# An antibody Fv against a MerR family regulator

An arginine projects from a helix beside a second arginine and near a tyrosine, offering a binder charge, hydrogen bonds and a flat surface to lean on. It belongs to a MerR family transcriptional regulator from Acidimicrobiia, possibly represented here by one domain.

Target: MDVLTIGELAREAGVNVETVRYYERRGLIEEPPRSASGYRQYSADDLWRLRFIGRAKQLGFTLREITEIFGSEYRRSPTTILEAARSKLASVEARQQDLVTLRKRLERLVQLCEEGDPGACAALDVVS

Starting antibody Fv: VH: EVQLVESGGGLVRPGRSLRLSCTVSGFTLSDNDMSWVRQAPGKGLEWISFIDNKRDRETKEYAASVKGRFTISRDDSKNIAYLQMNSLKTEDTAVYYCTRDEEVKRPLVNSFYLDVWGQGTTVTVSS VL: DIQMTQSPSSLSASVGDRVTITCRTSQDIGDELAWYQQKPGKAPKLLIFDADTLHTGVPSRFSGSGSGTVFTLTISSLQPEDFAAYYCQQDEAPLLTFGQGTRLEIK

Here is the predicted structure of the unmutated complex.
């Protein structure tokens, strides 16, 4: 596999060069060897990692979670990924439920202010 | 003992340029990352730019609000960081702070936080 | 970008009170959150990083907690010098963002 410059890596991964440098700074991508003229030399593994990071971020994983999934061993354990996905799904479901609760409270407030009790409306007396 | 002092603020008309300086003492600039943060009158904090230390000559970041108009730089031999502000707009009116972007080493992912701040310099862009 | 929303926007309290300020994020940021204090006319000062770690020299009455998308800053017994604006800040995404601030005023 040929080495990639940072510009080539970013282009092939669909990200800005600044994003590649940021992940390197945060420790998600190892600092690559440099050419004799001082340019970074990235590998196909770096490209795969960067694409993986992008997909994981779209699913809502944090950088720490991403490092946990594959940083300790590059075997990409399906069991580890399943566990992380279940945990992320549970977190998303809890937030969704909080939003449902908030929506119901706001619906009650609208009704309260439209239909009748100015004091309770002014006091936001719908939290139960 | 550790200190950052901004200078170069003032009143300028829209479309003009201004260069801010951040003089560092009590630590070595070349070993540290630096950021600029601004605060418009009566408003909150806005991070606007970052520059890495000499490990990576090409690592500079900008918020969308200033990208293409502002340039961050550093002169490590003088312990001074700079913010060149071109094509200034009235919405650039703010107090500008330089800050040290300190690395906290952690097992899986390094963290970075703004641990030292200057007193700020005021830039007013008004016709 | 990761949107940061603080609540309340302002708050009045008395010396000795326990005060809690909340920061909510639009995405899971793990524990990549810092809290800053800004007194009137002064530069911000780092209080807490990594969600719950006190910066050097910060009084122990300050504490941080939370992970994911909801974080709190707590002042266990409010002192006169604690009346200030407070900002949360995330470091999970490349573009750092701050919350809009919470102003803590004397009652």
């Amino acid at each position: 596999m040929d080495v990639l410059t940072i510009g080539e890596l970013a282009r092939e991964a669909g990200v800005n060069v600044e994003t590649v440098r940021y992940y390197e700074r945060r420790g998600l991508i190892e600092e690559p060897p440099r050419s004799a003229s001082g340019y970074r030399q990235y590998s196909a593994d770096d490209l795969w990692r960067l694409r993986f990071i992008g997909r994981a971020k779209q699913l809502g994983f944090t950088l720490r979670e991403i490092t946990e999934i594959f940083g300790s061993e590059y075997r990409r354990s399906p069991t580890t990924i399943l566990e992380a996905a279940r945990s992320k799904l549970a977190s998303v479901e809890a937030r969704q439920q909080d939003l449902v609760t908030l929506r119901k409270r706001l619906e009650r407030l609208v009704q309260l202010c439209e239909e009748g009790d100015p004091g309770a409306c002014a006091a936001l007396d719908v939290v139960s | 003992e550790v200190q950052l002092v901004e200078s170069g603020g003032g009143l300028v008309r829209p479309g003009r340029s201004l260069r801010l300086s951040c003089t560092v003492s009590g630590f070595t600039l070349s070993d540290n990352d630096m950021s600029w943060v601004r605060q418009a009158p009566g408003k909150g904090l806005e991070w606007i730019s970052f520059i890495d230390n000499k490990r990576d000559r090409e690592t500079k970041e900008y918020a969308a609000s200033v990208k293409g108009r502002f340039t961050i730089s550093r002169d490590d031999s003088k312990n001074i960081a700079y913010l060149q502000m071109n094509s200034l707009k009235t919405e650039d009116t703010a107090v500008y702070y330089c800050t040290r972007d300190e690395e906290v080493k952690r097992p899986l992912v390094n963290s970075f936080y703004l641990d030292v701040w200057g007193q700020g310099t005021t830039v007013t862009v008004s016709s | 970008d990761i949107q940061m929303t603080q609540s309340p926007s302002s708050l009045s309290a008395s010396v000795g009170d326990r005060v809690t300020i909340t920061c909510r994020t639009s995405q899971d940021i793990g524990d990549e959150l810092a809290w800053y204090q800004q007194k009137p006319g002064k530069a911000p000062k780092l209080l807490i990083f990594d969600a719950d770690t006190l910066h050097t020299g910060v009084p122990s009455r300050f504490s941080g907690s939370g992970s994911g998308t909801v974080f709190t800053l707590t002042i266990s017994s409010l002192q006169p010098e604690d009346f200030a604006a407070y900002y949360c800040q995330q470091d999970e995404a490349p573009l750092l963002t701050f919350g809009q601030g919470t102003r803590l005023e004397i009652k």

Every structure and outcome here is computed, and none has been checked by experiment. Binder residues carry H: (heavy chain) or L: (light chain), target residues have no prefix, and numbering runs sequentially along each chain.

That arginine, R26, initially meets CDR-H3 and the light chain, while its neighbor R25 pairs with heavy-chain aspartates. Each round is compared with the working design, the best so far.

## Round 1: H:R55F, L:E92K and L:P94L

H:R55, in CDR-H2, has no steady target contact. In CDR-L3, L:P94 rests on Y22, while L:E92 forms a salt bridge with K57, packs against T62 and L63, and hydrogen-bonds to Y22 and the L63 backbone.

The combination is computed to be strongly unfavorable and is dropped. No reliable pose emerges. A lysine facing K57 could turn attraction into repulsion, though the other replacements may contribute.

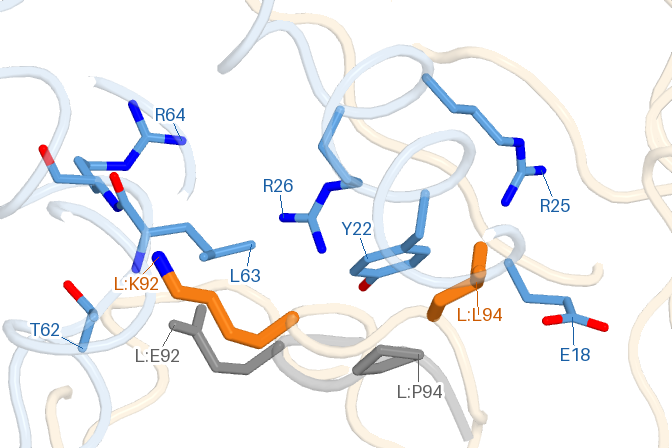
L:E92K and L:P94L, overlaid on the earlier pose, appear with old side chains gray, new ones orange and target residues, including Y22, T62 and L63, blue. These views use one predicted model apiece and draw its polar contacts as dashes; the discussion ignores those that don't recur across predictions.

## Round 2: L:D28E, L:E32G and L:E92D

In CDR-L1, L:D28 touches T62 and pairs with K88 near the like-charged E65, and L:E32 bridges to R26 and R64. L:E92 pairs with K57.

Again the computed effect is strongly unfavorable, and the working design stands. The variant cannot be placed confidently. Glycine removes a carboxylate and the other replacements shift theirs, so disrupted charge pairing is plausible.

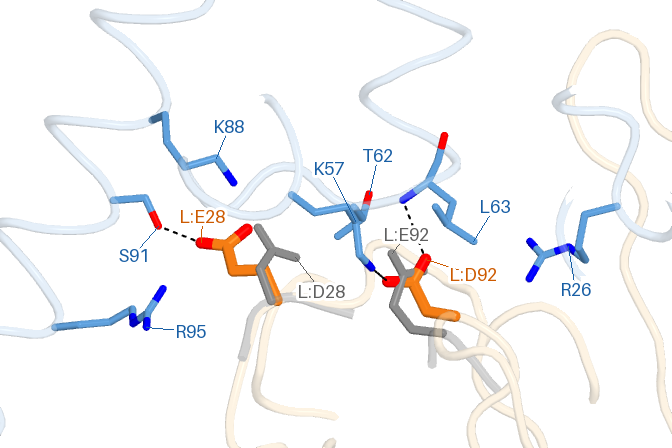
L:E92D and L:D28E are shown with K57, T62, L63 and K88.

## Round 3: H:E58K, H:S111W and L:A93T

H:E58 in CDR-H2 grazes R21, and H:S111 in CDR-H3 grazes R64. The backbone of L:A93 hydrogen-bonds to Y22.

This set is computed to be unfavorable and is discarded. The lysine finds no steady partner, the tryptophan only brushes R26, and the threonine keeps the backbone bond. Contacts with R21 and R40 appear elsewhere, but H:V109 leaves L63, perhaps because the bulky tryptophan disturbs CDR-H3.

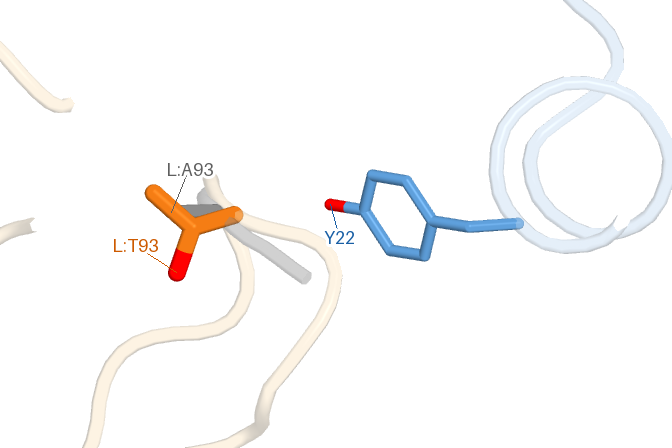
L:A93T is shown with Y22.

## Round 4: H:R55A

H:R55 has no lasting partner on the target.

Alanine is computed to be favorable and enters the working design. It makes no steady contact either, so any explanation is indirect: shedding positive charge may ease the approach to an arginine-rich surface.

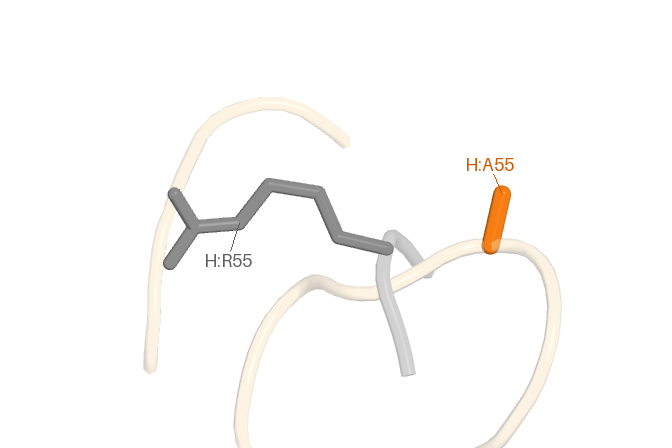
H:R55A is shown, with no target residue close enough to draw.

## Round 5: H:E103V

H:E103, in CDR-H3, makes no steady contact with the target.

The replacement is computed to be unfavorable and is set aside. Valine also stays clear of the target, so the contacts leave this result unexplained.

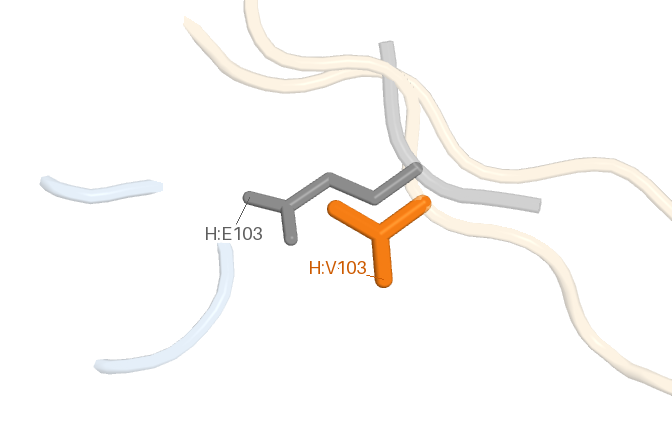
H:E103V is shown without target residues, none being near enough.

## Round 6: H:F112Y

The ring of H:F112, in CDR-H3, lies against R25 and R26.

The computed effect is neutral, and phenylalanine stays. Tyrosine keeps the packing and adds a hydrogen bond to the R25 backbone. H:R57 gains contacts too, but H:E61, H:L108 and H:V109 lose some, which may offset the gains.

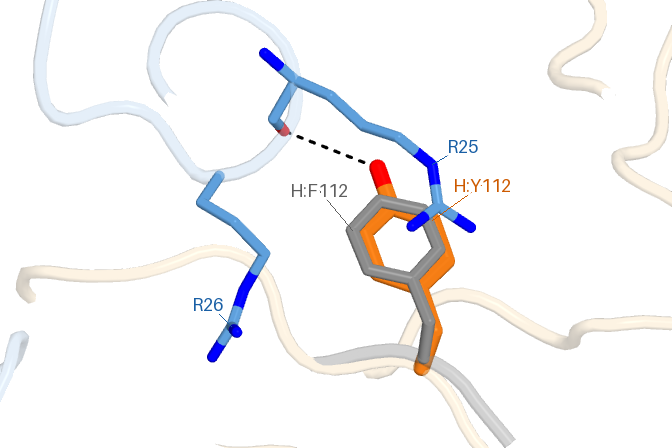
H:F112Y is shown with R25 and R26.

## Round 7: H:D33H

H:D33, in CDR-H1, forms a salt bridge with R25.

Histidine here is computed to be unfavorable and is not kept. It only skims R25, and a new bridge from H:K67 to E18 apparently cannot compensate. The arginine probably needs a negative partner at this spot.

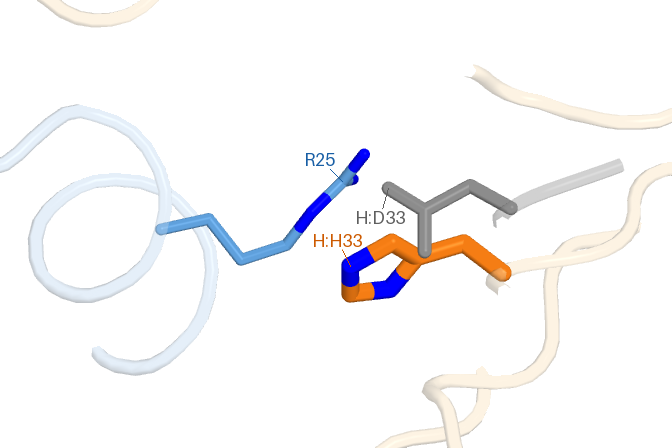
H:D33H is shown with R25.

## Round 8: L:P94N

The ring of L:P94 packs against Y22.

Computation finds asparagine strongly unfavorable, so proline remains. No dependable pose is available to explain why. Asparagine may sit poorly against the tyrosine or alter this particular loop's shape.

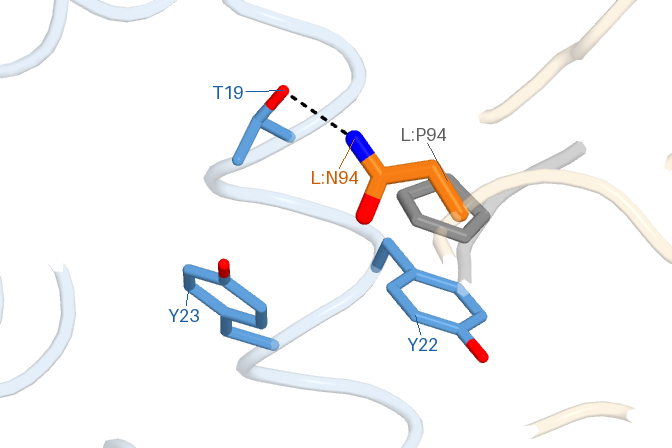
L:P94N is shown with T19, Y22 and Y23.

## Round 9: H:E58D, H:N110D and L:E92D

The H:E58 backbone now hydrogen-bonds to R21. H:N110, in CDR-H3, bonds to the R25 backbone and to R26, while L:E92 reaches K57 and L63.

Together these replacements are computed to be strongly unfavorable, and none is retained. The pose is unresolved. Aspartate lacks asparagine's side-chain hydrogen-bond donor and has less reach than glutamate; either shortcoming could matter.

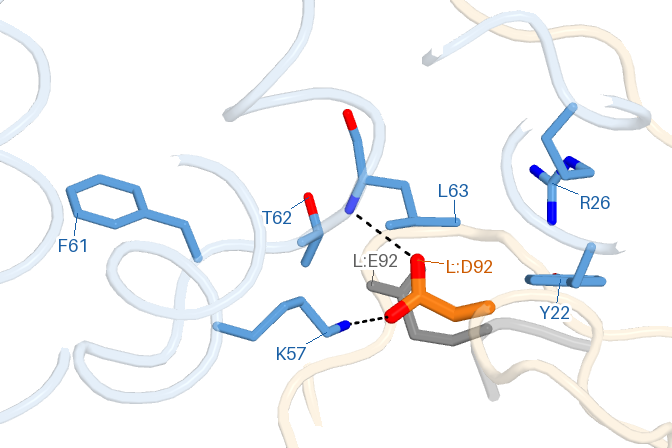
L:E92D is shown with Y22, K57, T62 and L63.

## Round 10: H:E103V, H:V109L and L:D91S

H:E103 lacks a steady partner, while H:V109, in CDR-H3, packs against R26, L63 and R64. L:D91, in CDR-L3, bonds through its backbone to Y22 and R26.

The trio is computed to be favorable, and all are carried forward. Leucine additionally reaches L28 and T67, serine preserves the backbone bonds, and valine brushes R25. Elsewhere, H:K54 pairs with E31 and H:R106 leaves the like-charged R64, although some packing is lost. Fuller hydrophobic contact by leucine is a plausible but unisolated cause. H:E103V, unfavorable alone, may simply be carried by its companions.

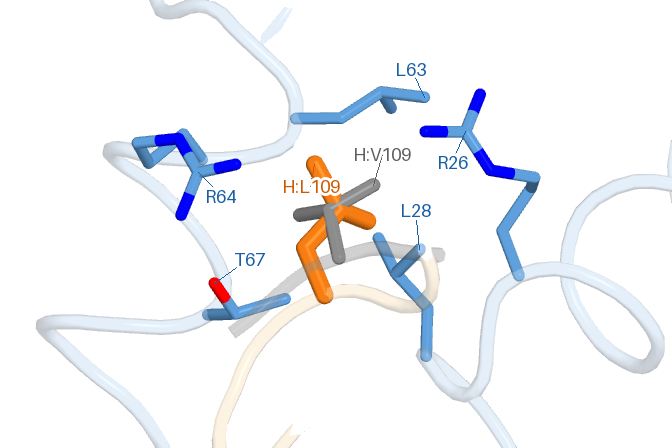
H:V109L is shown with R26, L28, L63, R64 and T67.

## Round 11: H:L108V

H:L108, in CDR-H3, rests on T67 and E68.

Valine is computed to make little difference, so leucine stays. The smaller residue keeps that packing and adds a backbone hydrogen bond to T67, suggesting that side-chain length matters little here.

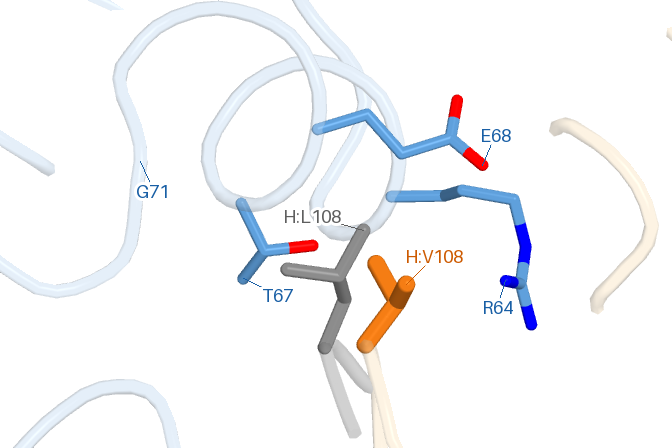
H:L108V is shown with R64, T67 and E68.

## Round 12: L:A93S

L:A93 now makes only glancing contact with Y22.

Serine is computed to be favorable and joins the working design. Its own contact remains marginal, but H:D33 gains packing on R25 and H:F112 on Y22. The benefit may come from a subtle settling of neighboring loops.

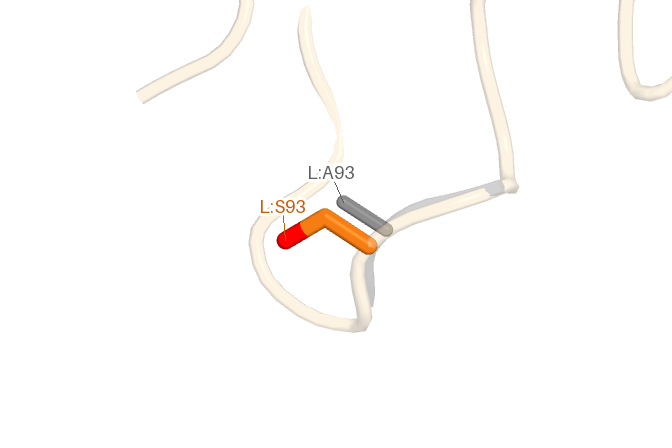
L:A93S is shown, with no target residue within drawing range.

## Round 13: H:L108N

In the current model, H:L108 only skims T67 and E68.

The computed result is essentially unchanged, and leucine is retained. Asparagine lightly touches R64 and T67. Tolerance of both polar and nonpolar residues suggests a peripheral position.

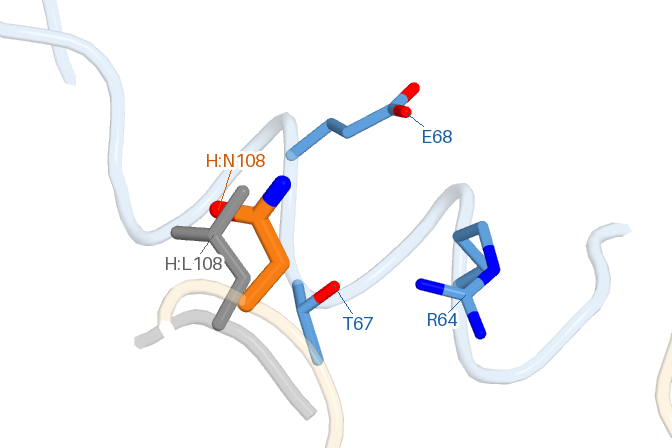
H:L108N is shown with R64, T67 and E68.

## Round 14: L:P94E

L:P94 now lies against T19 as well as Y22.

Glutamate is computed to be neutral and is not adopted. It preserves that packing, reaches E18 and hydrogen-bonds to T19, while H:T59 loses R21. Proline is thus replaceable here; the contrast with asparagine could reflect glutamate's longer packing surface or the intervening CDR-L3 replacements.

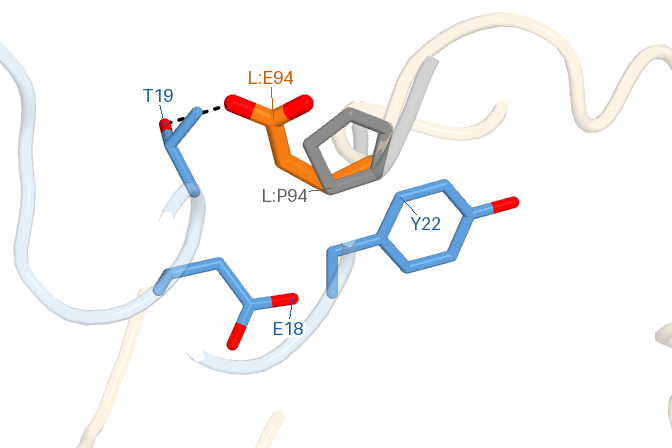
L:P94E is shown with E18, T19 and Y22.

## What the target asks of a binder

The best design comes from round 12 and carries H:R55A, H:E103V, H:V109L, L:D91S and L:A93S. It is computed to be far more favorable than the start, with a moderately confident interface.

Final design: VH: EVQLVESGGGLVRPGRSLRLSCTVSGFTLSDNDMSWVRQAPGKGLEWISFIDNKADRETKEYAASVKGRFTISRDDSKNIAYLQMNSLKTEDTAVYYCTRDEVVKRPLLNSFYLDVWGQGTTVTVSS VL: DIQMTQSPSSLSASVGDRVTITCRTSQDIGDELAWYQQKPGKAPKLLIFDADTLHTGVPSRFSGSGSGTVFTLTISSLQPEDFAAYYCQQSESPLLTFGQGTRLEIK

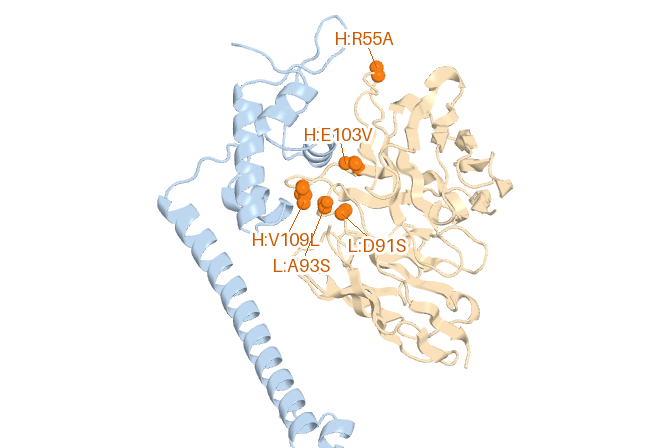
The final complex shows the target in pale blue, the binder in pale orange and side chains that differ from the start as orange spheres.

The predictions favor carboxylates facing the target's basic residues: H:D33 and H:D101 at R25, L:E32 at R26, L:D31 at R64 and L:E92 at K57. Of these positions, only H:D33 is tested alone. CDR-H3 supplies hydrogen bonds from H:N110, an aliphatic side chain at H:109 against L63 and R64, and an aromatic ring at H:112 against R26. Near Y22, the models favor serine at L:93 and proline or glutamate at L:94, while H:108 is permissive.

They argue against an unpaired arginine at H:55, histidine at H:33 and asparagine at L:94. Shortening L:E92 or reversing its charge also looks risky: every such variant loses a reliable pose, though always alongside other replacements.